The binder covers a patch of the archaeal UPF0235 protein CXT67_07915 made up of a polar helix face, the loop that follows it, and a second loop leading into another helix. It is an antibody Fv with two chains, VH and VL. All structures and binding effects described here, however plausible, are computed predictions and have not been measured.

Target sequence: MTAMTDINDVVTQSSSGDVSIAVELQPSSSTMGISGINEWRHRLQVKVTSPALKGAANQDLINLMSDFFGLPNSSVKLDSGAKDRRKRILLSDISLKLVIEKLEQYLANQYGSREGE

Starting design: VH: DVQLQESGPSLVKPSQTLSLTCSVTGDSLSSSYWSWIRKFPGNRLEYMGYVSSIGNTAYNPSLKSRISITRDTSKNQYYLDLNSVTTEDTATYYCANGVTHYWGQGTLVTVSA VL: DIVLTQSPATLSVTPGNSVSLSCRASQSIGTALHWYQQKSHESPRLLIKYSTQSISGIPSRFSGSGSGTDFTLSINSVETEDFGMYFCQQLIGPLYTFGGGTKLEIK

Computed backbone of the complex, before any changes:
Amino acid sequence: MTAMTDINDVVTQSSSGDVSIAVELQPSSSTMGISGINEWRHRLQVKVTSPALKGAANQDLINLMSDFFGLPNSSVKLDSGAKDRRKRILLSDISLKLVIEKLEQYLANQYGSREGE
Amino acid sequence: DVQLQESGPSLVKPSQTLSLTCSVTGDSLSSSYWSWIRKFPGNRLEYMGYVSSIGNTAYNPSLKSRISITRDTSKNQYYLDLNSVTTEDTATYYCANGVTHYWGQGTLVTVSA
Amino acid sequence: DIVLTQSPATLSVTPGNSVSLSCRASQSIGTALHWYQQKSHESPRLLIKYSTQSISGIPSRFSGSGSGTDFTLSINSVETEDFGMYFCQQLIGPLYTFGGGTKLEIK
């Protein structure tokens, strides 16, 4: 993982103790999931299948984060960027340590899979 | 694979506390949120509440004064306590994983004098 | 409170035919909706998550569609093992609720 962006540039803890994630959302994708990190913008890249219409893509993002982190939907909130593909998500009921560990494990597995190609 | 198993009494008298245990295998309580759901006679499902991966809870407002969900991570078990039951609480009680959506087999609890 | 209304209450079908089951929400829930099947004497089984997403181990004849307030579970070429109850569940919270169910039965 050369030139790996520090996850701490993407994930921070708010003053309330919630975990904040900077996200770049790609709507209307053929796939659903975390696709990587935008190292230039320091954002988690996320693809969702719903179009950017009437909040459908935003709801897909909330659903995806809830599913990925093992959180109830009510623990995942869109903090900013409702009409912008650059978004900020707040997670409650989860520790910063666990959020970082899950993302690092997931991204390490993706890089390991590419190396096996 | 995750497996969930409900256990507890099948008969509870009115005004008593209904207490159930969910035993979880194949996953840690810290990996997800964990739910209690019940099915009344007549096939109506009611979501009762959950305990989160860090131990926070949320409850159905209609049950809020009577319900408690707790956990013991060392035993990998979580629990339902429902106080002051009436015959209206007769139902099949299920525990369920909030991410994988596996449910236990359910346990029928009858509230009867 | 978000109310989910499922229709029809009962759907009679001959095996081999295709059917659609409806779930309508009292307010927009985006795609935050799950579909469950419950056969007699079994626990509910998740069929479709988040309106359209497939679940490993579920036959491909099950598919979901919809967003906002109107949702559909489609079963192409119903098989005899598909008869039973079908429930939708909304996930917006703070409290998740279920629809009243649709009974799929042999015609």

Numbering runs sequentially along each chain, not by an antibody scheme. Residues marked VH or VL are the binder's, and unmarked ones are the target's. At the start, VH Tyr33 and VH Tyr50 lie against the Gly70–Leu71–Pro72 loop, VH Ile54 and VH Asn56 meet the second loop around Asp93, and VL faces Asn63 and Asp67 on the helix. Each variant is compared with the parent sequence, the best design so far.

Would you call the VH Tyr33→Asn + VH Ser52→Ile variant a gain or a loss for binding? Seemingly a large loss, with no reliable complex predicted. In the parent, VH Tyr33 rests on Leu71 and Pro72 and makes a backbone hydrogen bond with Gly70, while VH Ser52 just brushes Asp93. Asparagine offers little nonpolar surface in place of the ring, and isoleucine brings a greasy branch near a carboxylate. Either could be responsible.

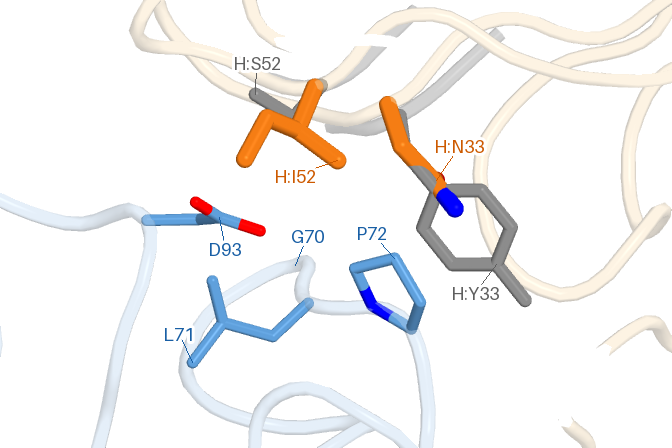
VH Tyr33→Asn + VH Ser52→Ile laid onto the parent's pose near Gly70, Leu71, Pro72 and Asp93, with old side chains gray, new ones orange and target residues blue. These views use one predicted model apiece and draw its polar contacts as dashes; the text goes by what most predictions agree on, which may be fewer bonds.

Might the VH Tyr33→Phe + VH Ile54→Leu variant be expected to bind more poorly? No, it is predicted to bind better. VH Phe33 keeps the old contacts and also packs against Gly70, and VH Leu54 extends its reach from Asp93 and Ile94 to Ser95. Elsewhere, VH Ser52 gains a hydrogen bond to Asp93, the VH Ser31 backbone gains one to Lys102, and VL Tyr96 settles against Pro72. These conservative edits may together let the surfaces fit more closely, and both are carried forward.

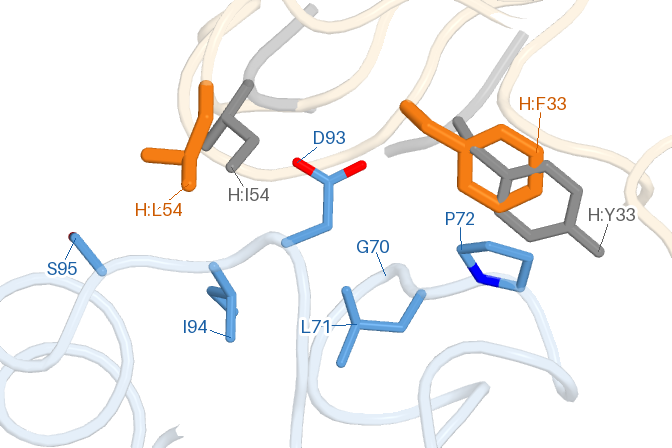
VH Tyr33→Phe + VH Ile54→Leu beside Gly70 to Pro72 and Asp93 to Ser95.

Is complex formation favoured or disfavoured by VH Tyr50→Ala + VH Leu54→Val + VL Thr31→Leu + VL Ile92→Gln? Strongly disfavoured in the prediction, which finds no dependable arrangement. The edits remove a ring at the edge of Pro72, shorten the side chain covering Asp93 to Ser95, and take away the hydroxyl with which VL Thr31 bonds to Asn63. VL Ile92 only grazes Ser74 in the parent. With so much disturbed, no single cause stands out.

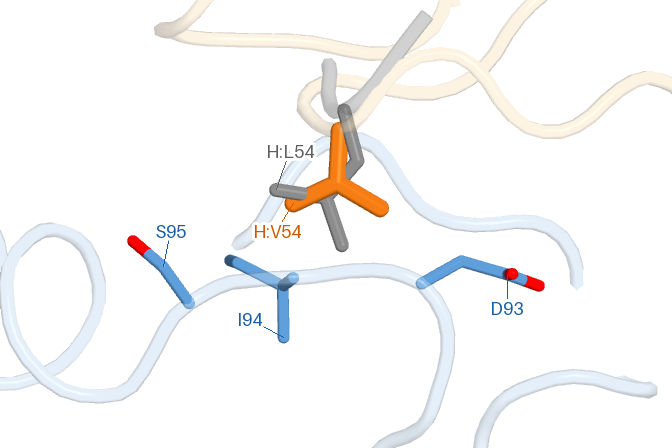
VH Leu54→Val beside Asp93, Ile94 and Ser95.

Is VH Ser31→Asn + VL Pro94→Asp a neutral change as far as binding goes? No, it is predicted to be beneficial. VH Asn31 keeps the bond to Lys102, which is made by the backbone and so needs no particular side chain. VL Pro94 has no lasting contact, whereas VL Asp94 hydrogen-bonds to Ser74, and VL Tyr96 now bonds to the backbone of Asn73. This extra polar contact plausibly helps, and both edits join the parent sequence.

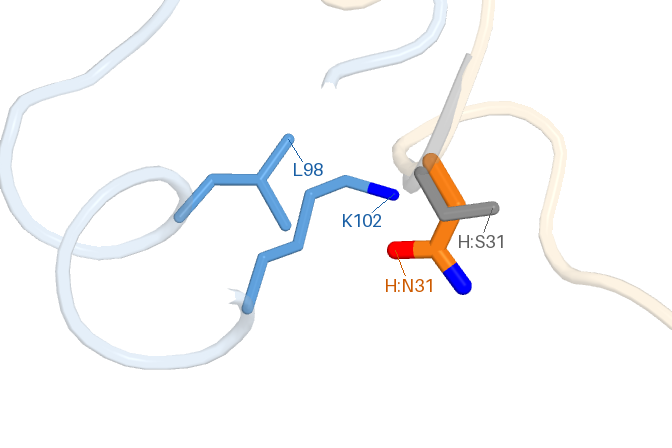
VH Ser31→Asn near Leu98 and Lys102.

Is the VH Ser53→Asp + VL Gly93→Tyr variant a gain or a loss, in your view? Seemingly a heavy loss of predicted binding. VH Asp53 makes more contact than the serine, packing on Ile94 and Leu98 and bonding to the Ser95 backbone, but it may be costly to put a charge among those nonpolar residues and near Asp93. VL Tyr93 finds no steady partner where the glycine skims Asn73 and Ser74, and the neighbouring VL Asp94 loses its bond to Ser74.

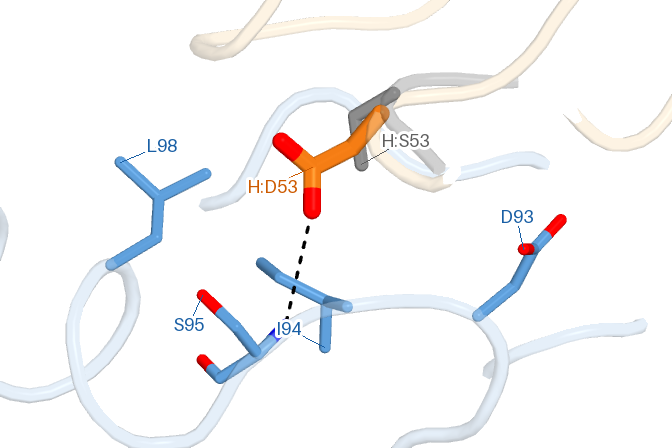
VH Ser53→Asp among Asp93, Ile94, Ser95 and Leu98.

Might the VH Ser32→Ile + VL Ile92→Trp variant bind more poorly? No, predicted binding is similar. VH Ile32 turns a glancing touch on Gly70 into packing, and VL Trp92, like the isoleucine, scarcely reaches Asn73. Extra bulk here seems tolerated but unrewarded, and the parent sequence stays.

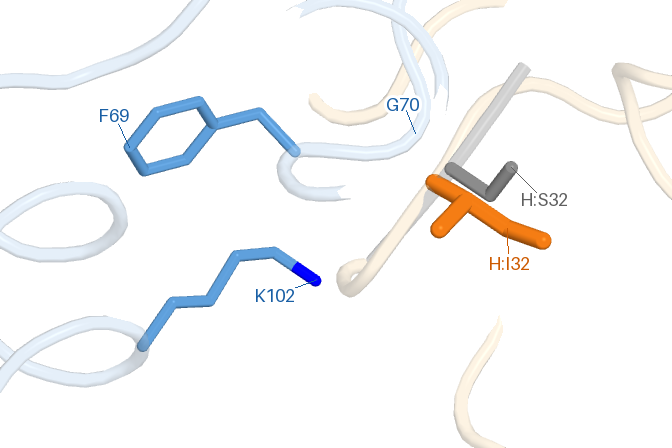
VH Ser32→Ile near Phe69, Gly70 and Lys102.

Does VH Tyr50→Val + VL Tyr50→Ser + VL Leu91→Asn + VL Asp94→Asn favour or disfavour the complex? It is predicted to disfavour it sharply, leaving the binder's placement uncertain. Two rings go at once: VH Tyr50 from Pro72, and VL Tyr50 from Asn63 and Asp67. The smaller replacements probably cannot cover those surfaces. The other edits alter a slight contact with Asn73 and the partner of Ser74, and may also contribute.

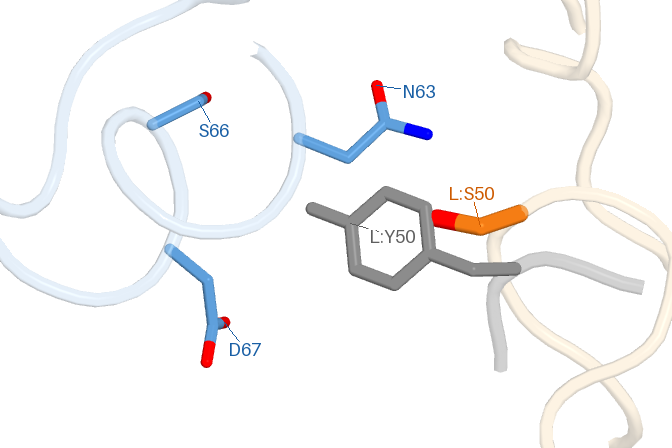
VL Tyr50→Ser facing Asn63, Ser66 and Asp67.

Is VH Phe33→Tyr + VH Ser52→Arg neutral for binding? No, it is computed to be very detrimental. VH Arg52 trades the serine's hydrogen bond to Asp93 for a salt bridge, packs on Pro72 and Asp93, and bonds to Ser75. VH Tyr33 returns to its starting contacts, and VH Val99 packs on Gly70 in its place. These contacts do not explain the drop. Since the starting design accommodates the tyrosine, the long arginine is the likelier suspect, perhaps through crowding.

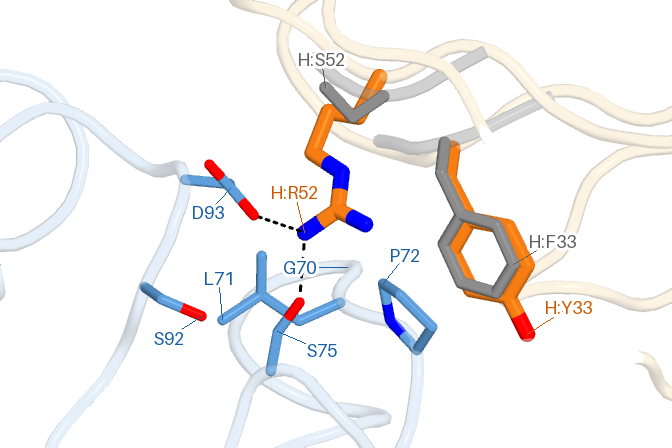
VH Phe33→Tyr + VH Ser52→Arg near Gly70 to Pro72, Ser75 and Asp93.

Would you judge the VH Tyr50→Lys + VH Leu54→Phe variant a gain or a loss? Apparently a large loss, and the modelled complex is too uncertain to read. A flexible, charged lysine is probably a poor substitute for a flat ring against Pro72. Phenylalanine, broader and stiffer than leucine, may also fit badly against Asp93 and Ile94.

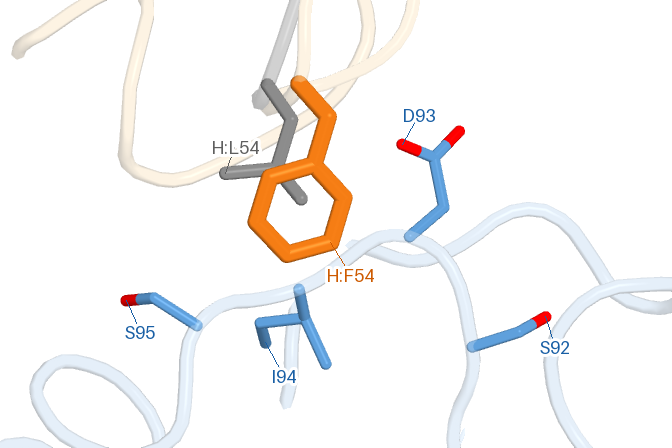
VH Leu54→Phe laid onto the parent's pose beside Ser92 to Ser95.

Should we expect poorer binding from the VH Phe33→Trp + VH Asn56→Tyr variant? Yes, much poorer binding is predicted. VH Trp33 still covers Gly70 to Pro72, though its side chain now supplies the hydrogen bond to the Gly70 backbone. VH Tyr56 packs on Asp93 without the asparagine's hydrogen bond. The bonds from VH Ser52 to Asp93 and from VL Tyr96 to Asn73 also vanish. The larger rings seem to preserve packing at the expense of polar pairing.

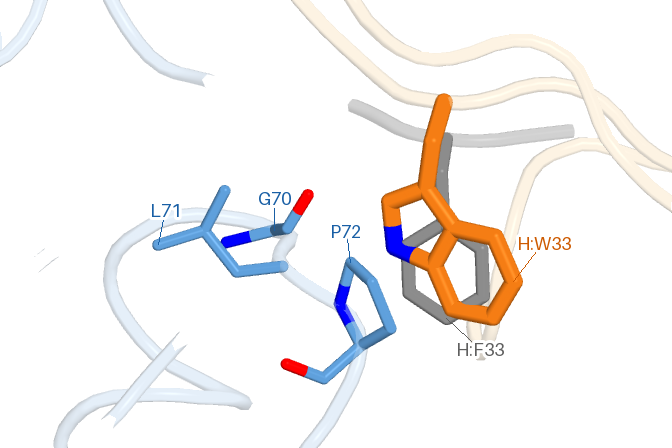
VH Phe33→Trp against Gly70, Leu71 and Pro72.

Is complex formation favoured or disfavoured by VH Ser32→Asp + VH Phe33→Leu + VL Leu91→Glu + VL Gly93→Arg? Heavily disfavoured by prediction, with no trustworthy binding geometry. The ring over Gly70 to Pro72 is lost, and three charges arrive at positions that only skim Gly70, Asn73 and Ser74. Those target residues offer no opposite charge, so shedding water there could be costly.

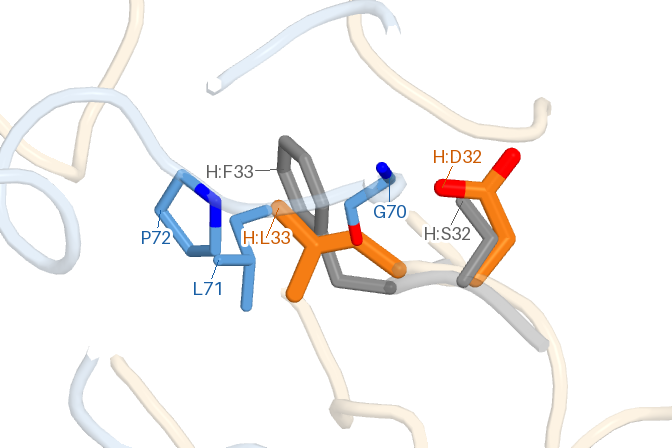
VH Phe33→Leu + VH Ser32→Asp laid onto the parent's pose near Gly70, Leu71 and Pro72.

Does VH Phe33→Ile + VH Ser52→Thr leave binding unchanged? No, it is predicted to be severely detrimental. VH Thr52 keeps the hydrogen bond to Asp93 and adds packing. VH Ile33, however, reaches only Pro72, giving up Leu71 and both kinds of contact with Gly70, and VL Tyr96 loses its bond to Asn73. This suggests that a branched side chain cannot span the loop as a ring does, though the threonine may share the blame.

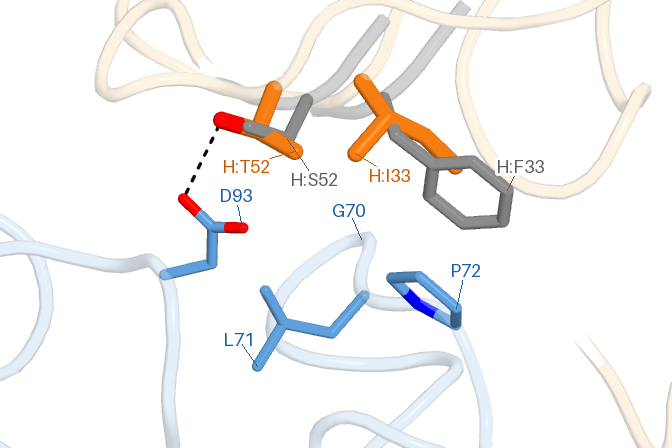
VH Phe33→Ile + VH Ser52→Thr near Gly70 to Pro72 and Asp93.

In your view, is the VH Ser32→Thr + VH Phe33→Tyr + VL Asp94→Ala + VL Tyr96→Asp variant a gain or a loss? Seemingly a gain in predicted binding. VH Thr32 hydrogen-bonds to the Gly70 backbone, which the serine hardly touches, while VH Tyr33 packs across the loop but drops its own backbone bond. Neither VL Ala94 nor VL Asp96 holds a steady contact, so those positions' links to Pro72, Asn73 and Ser74 are evidently dispensable here. The threonine's bond may help, but the contacts do not fully explain the gain. All four edits enter the parent sequence.

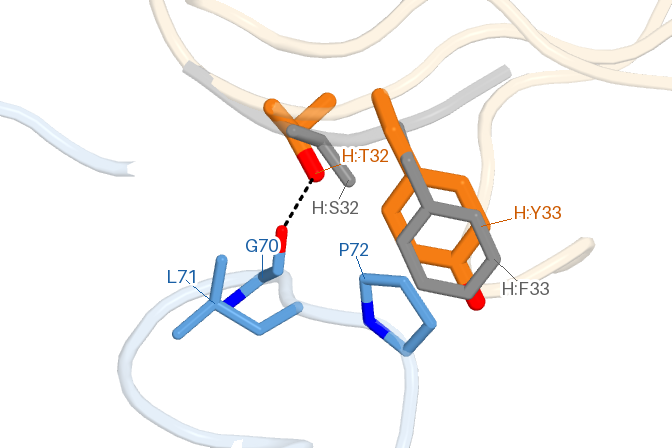
VH Phe33→Tyr + VH Ser32→Thr against Gly70, Leu71 and Pro72.

Might the VH Ser30→Leu + VH Leu54→Gly + VL Thr31→Tyr + VL Leu91→Glu variant bind more poorly? Yes, far poorer binding is expected, and no convincing complex emerges. Glycine leaves no side chain to cover Asp93 to Ser95, and tyrosine is unlikely to reproduce the short threonine's bond to Asn63. The other edits add bulk near Leu98 and charge near Asn73, with effects that cannot be separated.

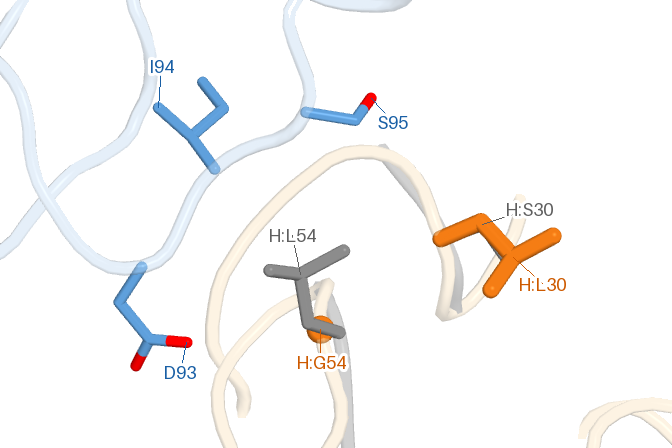
VH Leu54→Gly + VH Ser30→Leu laid onto the parent's pose near Asp93, Ile94 and Ser95.

Is the complex favoured or disfavoured by VH Asn31→Asp + VH Ser52→His + VH Val99→Asn + VL Leu91→Asn? Strongly disfavoured in the model, which cannot place the binder with confidence. VH Asp31 might seem a good match for Lys102, but the parent's bond there uses the backbone. Histidine may crowd the spot where VH Ser52 bonds to Asp93, and the new asparagines replace nonpolar side chains lying lightly against Asp67, Gly70 and Asn73. Any of these could matter.

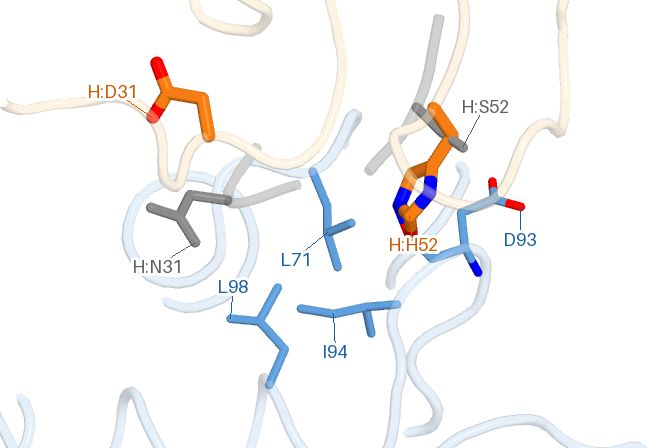
VH Asn31→Asp + VH Ser52→His near Leu71, Asp93, Ile94 and Leu98.

Is VL Gly30→Trp + VL Ala32→Ser a neutral change for binding? Yes, it is predicted to be about neutral. Where the glycine only brushes Gln59, VL Trp30 packs on Ala56 and Gln59 and bonds to the Lys54 backbone. VL Ser32 turns a faint contact with Asn63 into a hydrogen bond. The additions bring no clear benefit, perhaps because they lie at the rim, and the parent sequence stays.

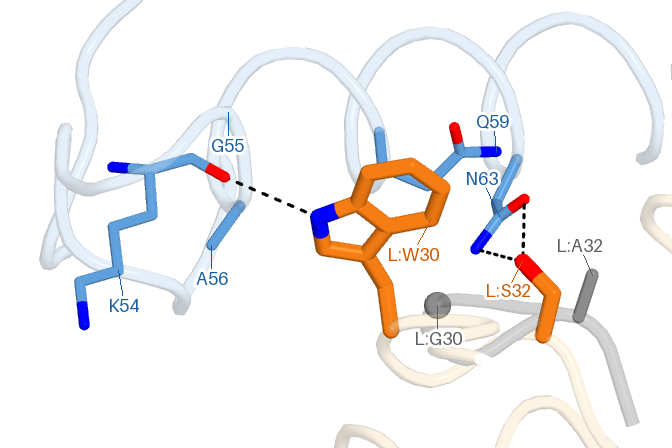
VL Gly30→Trp + VL Ala32→Ser along Lys54, Ala56, Gln59 and Asn63.

The best design overall is therefore the VH Ser32→Thr + VH Phe33→Tyr + VL Asp94→Ala + VL Tyr96→Asp variant. Its net edits from the start are VH Ser31→Asn + VH Ser32→Thr + VH Ile54→Leu + VL Pro94→Ala + VL Tyr96→Asp. It is predicted to bind far better than the starting design, with a confidently modelled interface.

Final design: VH: DVQLQESGPSLVKPSQTLSLTCSVTGDSLSNTYWSWIRKFPGNRLEYMGYVSSLGNTAYNPSLKSRISITRDTSKNQYYLDLNSVTTEDTATYYCANGVTHYWGQGTLVTVSA VL: DIVLTQSPATLSVTPGNSVSLSCRASQSIGTALHWYQQKSHESPRLLIKYSTQSISGIPSRFSGSGSGTDFTLSINSVETEDFGMYFCQQLIGALDTFGGGTKLEIK

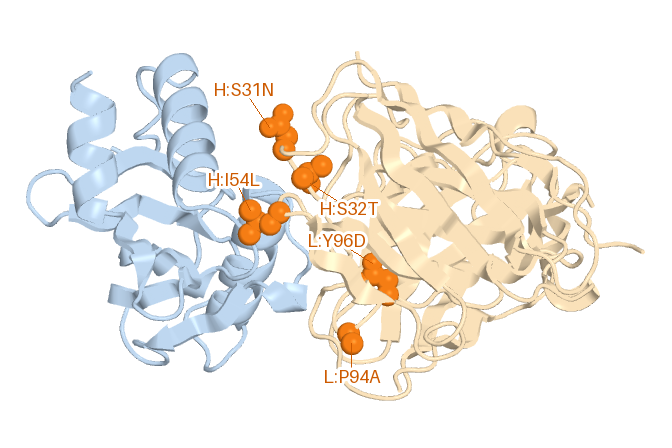
The whole final complex, with the target pale blue, the binder pale orange and side chains that differ from the start as orange spheres.

Against this target, the predictions favour tyrosine or phenylalanine at VH 33 and tyrosine at VH 50 to cover the Gly70–Pro72 loop, with VH Thr32 bonding to its backbone. At the second loop they favour small hydrogen-bonding partners for Asp93, namely VH Ser52 and VH Asn56, and a medium aliphatic side chain at VH 54, with leucine in the best design. The backbone of VH 31 holds Lys102. On the polar helix, the favoured designs keep VL Thr31 bonded to Asn63, VL Tyr50 lying on Asn63 and Asp67, and the framework residue VL Lys49 in a salt bridge with Asp67, although that lysine is never varied.

The predictions argue against stripping out those rings, using tryptophan or a nonaromatic residue at VH 33, enlarging VH 52, straying far from leucine's size at VH 54, or placing a charge beside Ile94 and Leu98. Because the edits always come in groups, each of these lessons is an inference. Extra contacts alone do not reliably improve predicted binding, and the designs that fare best keep closely fitting side chains on both loops.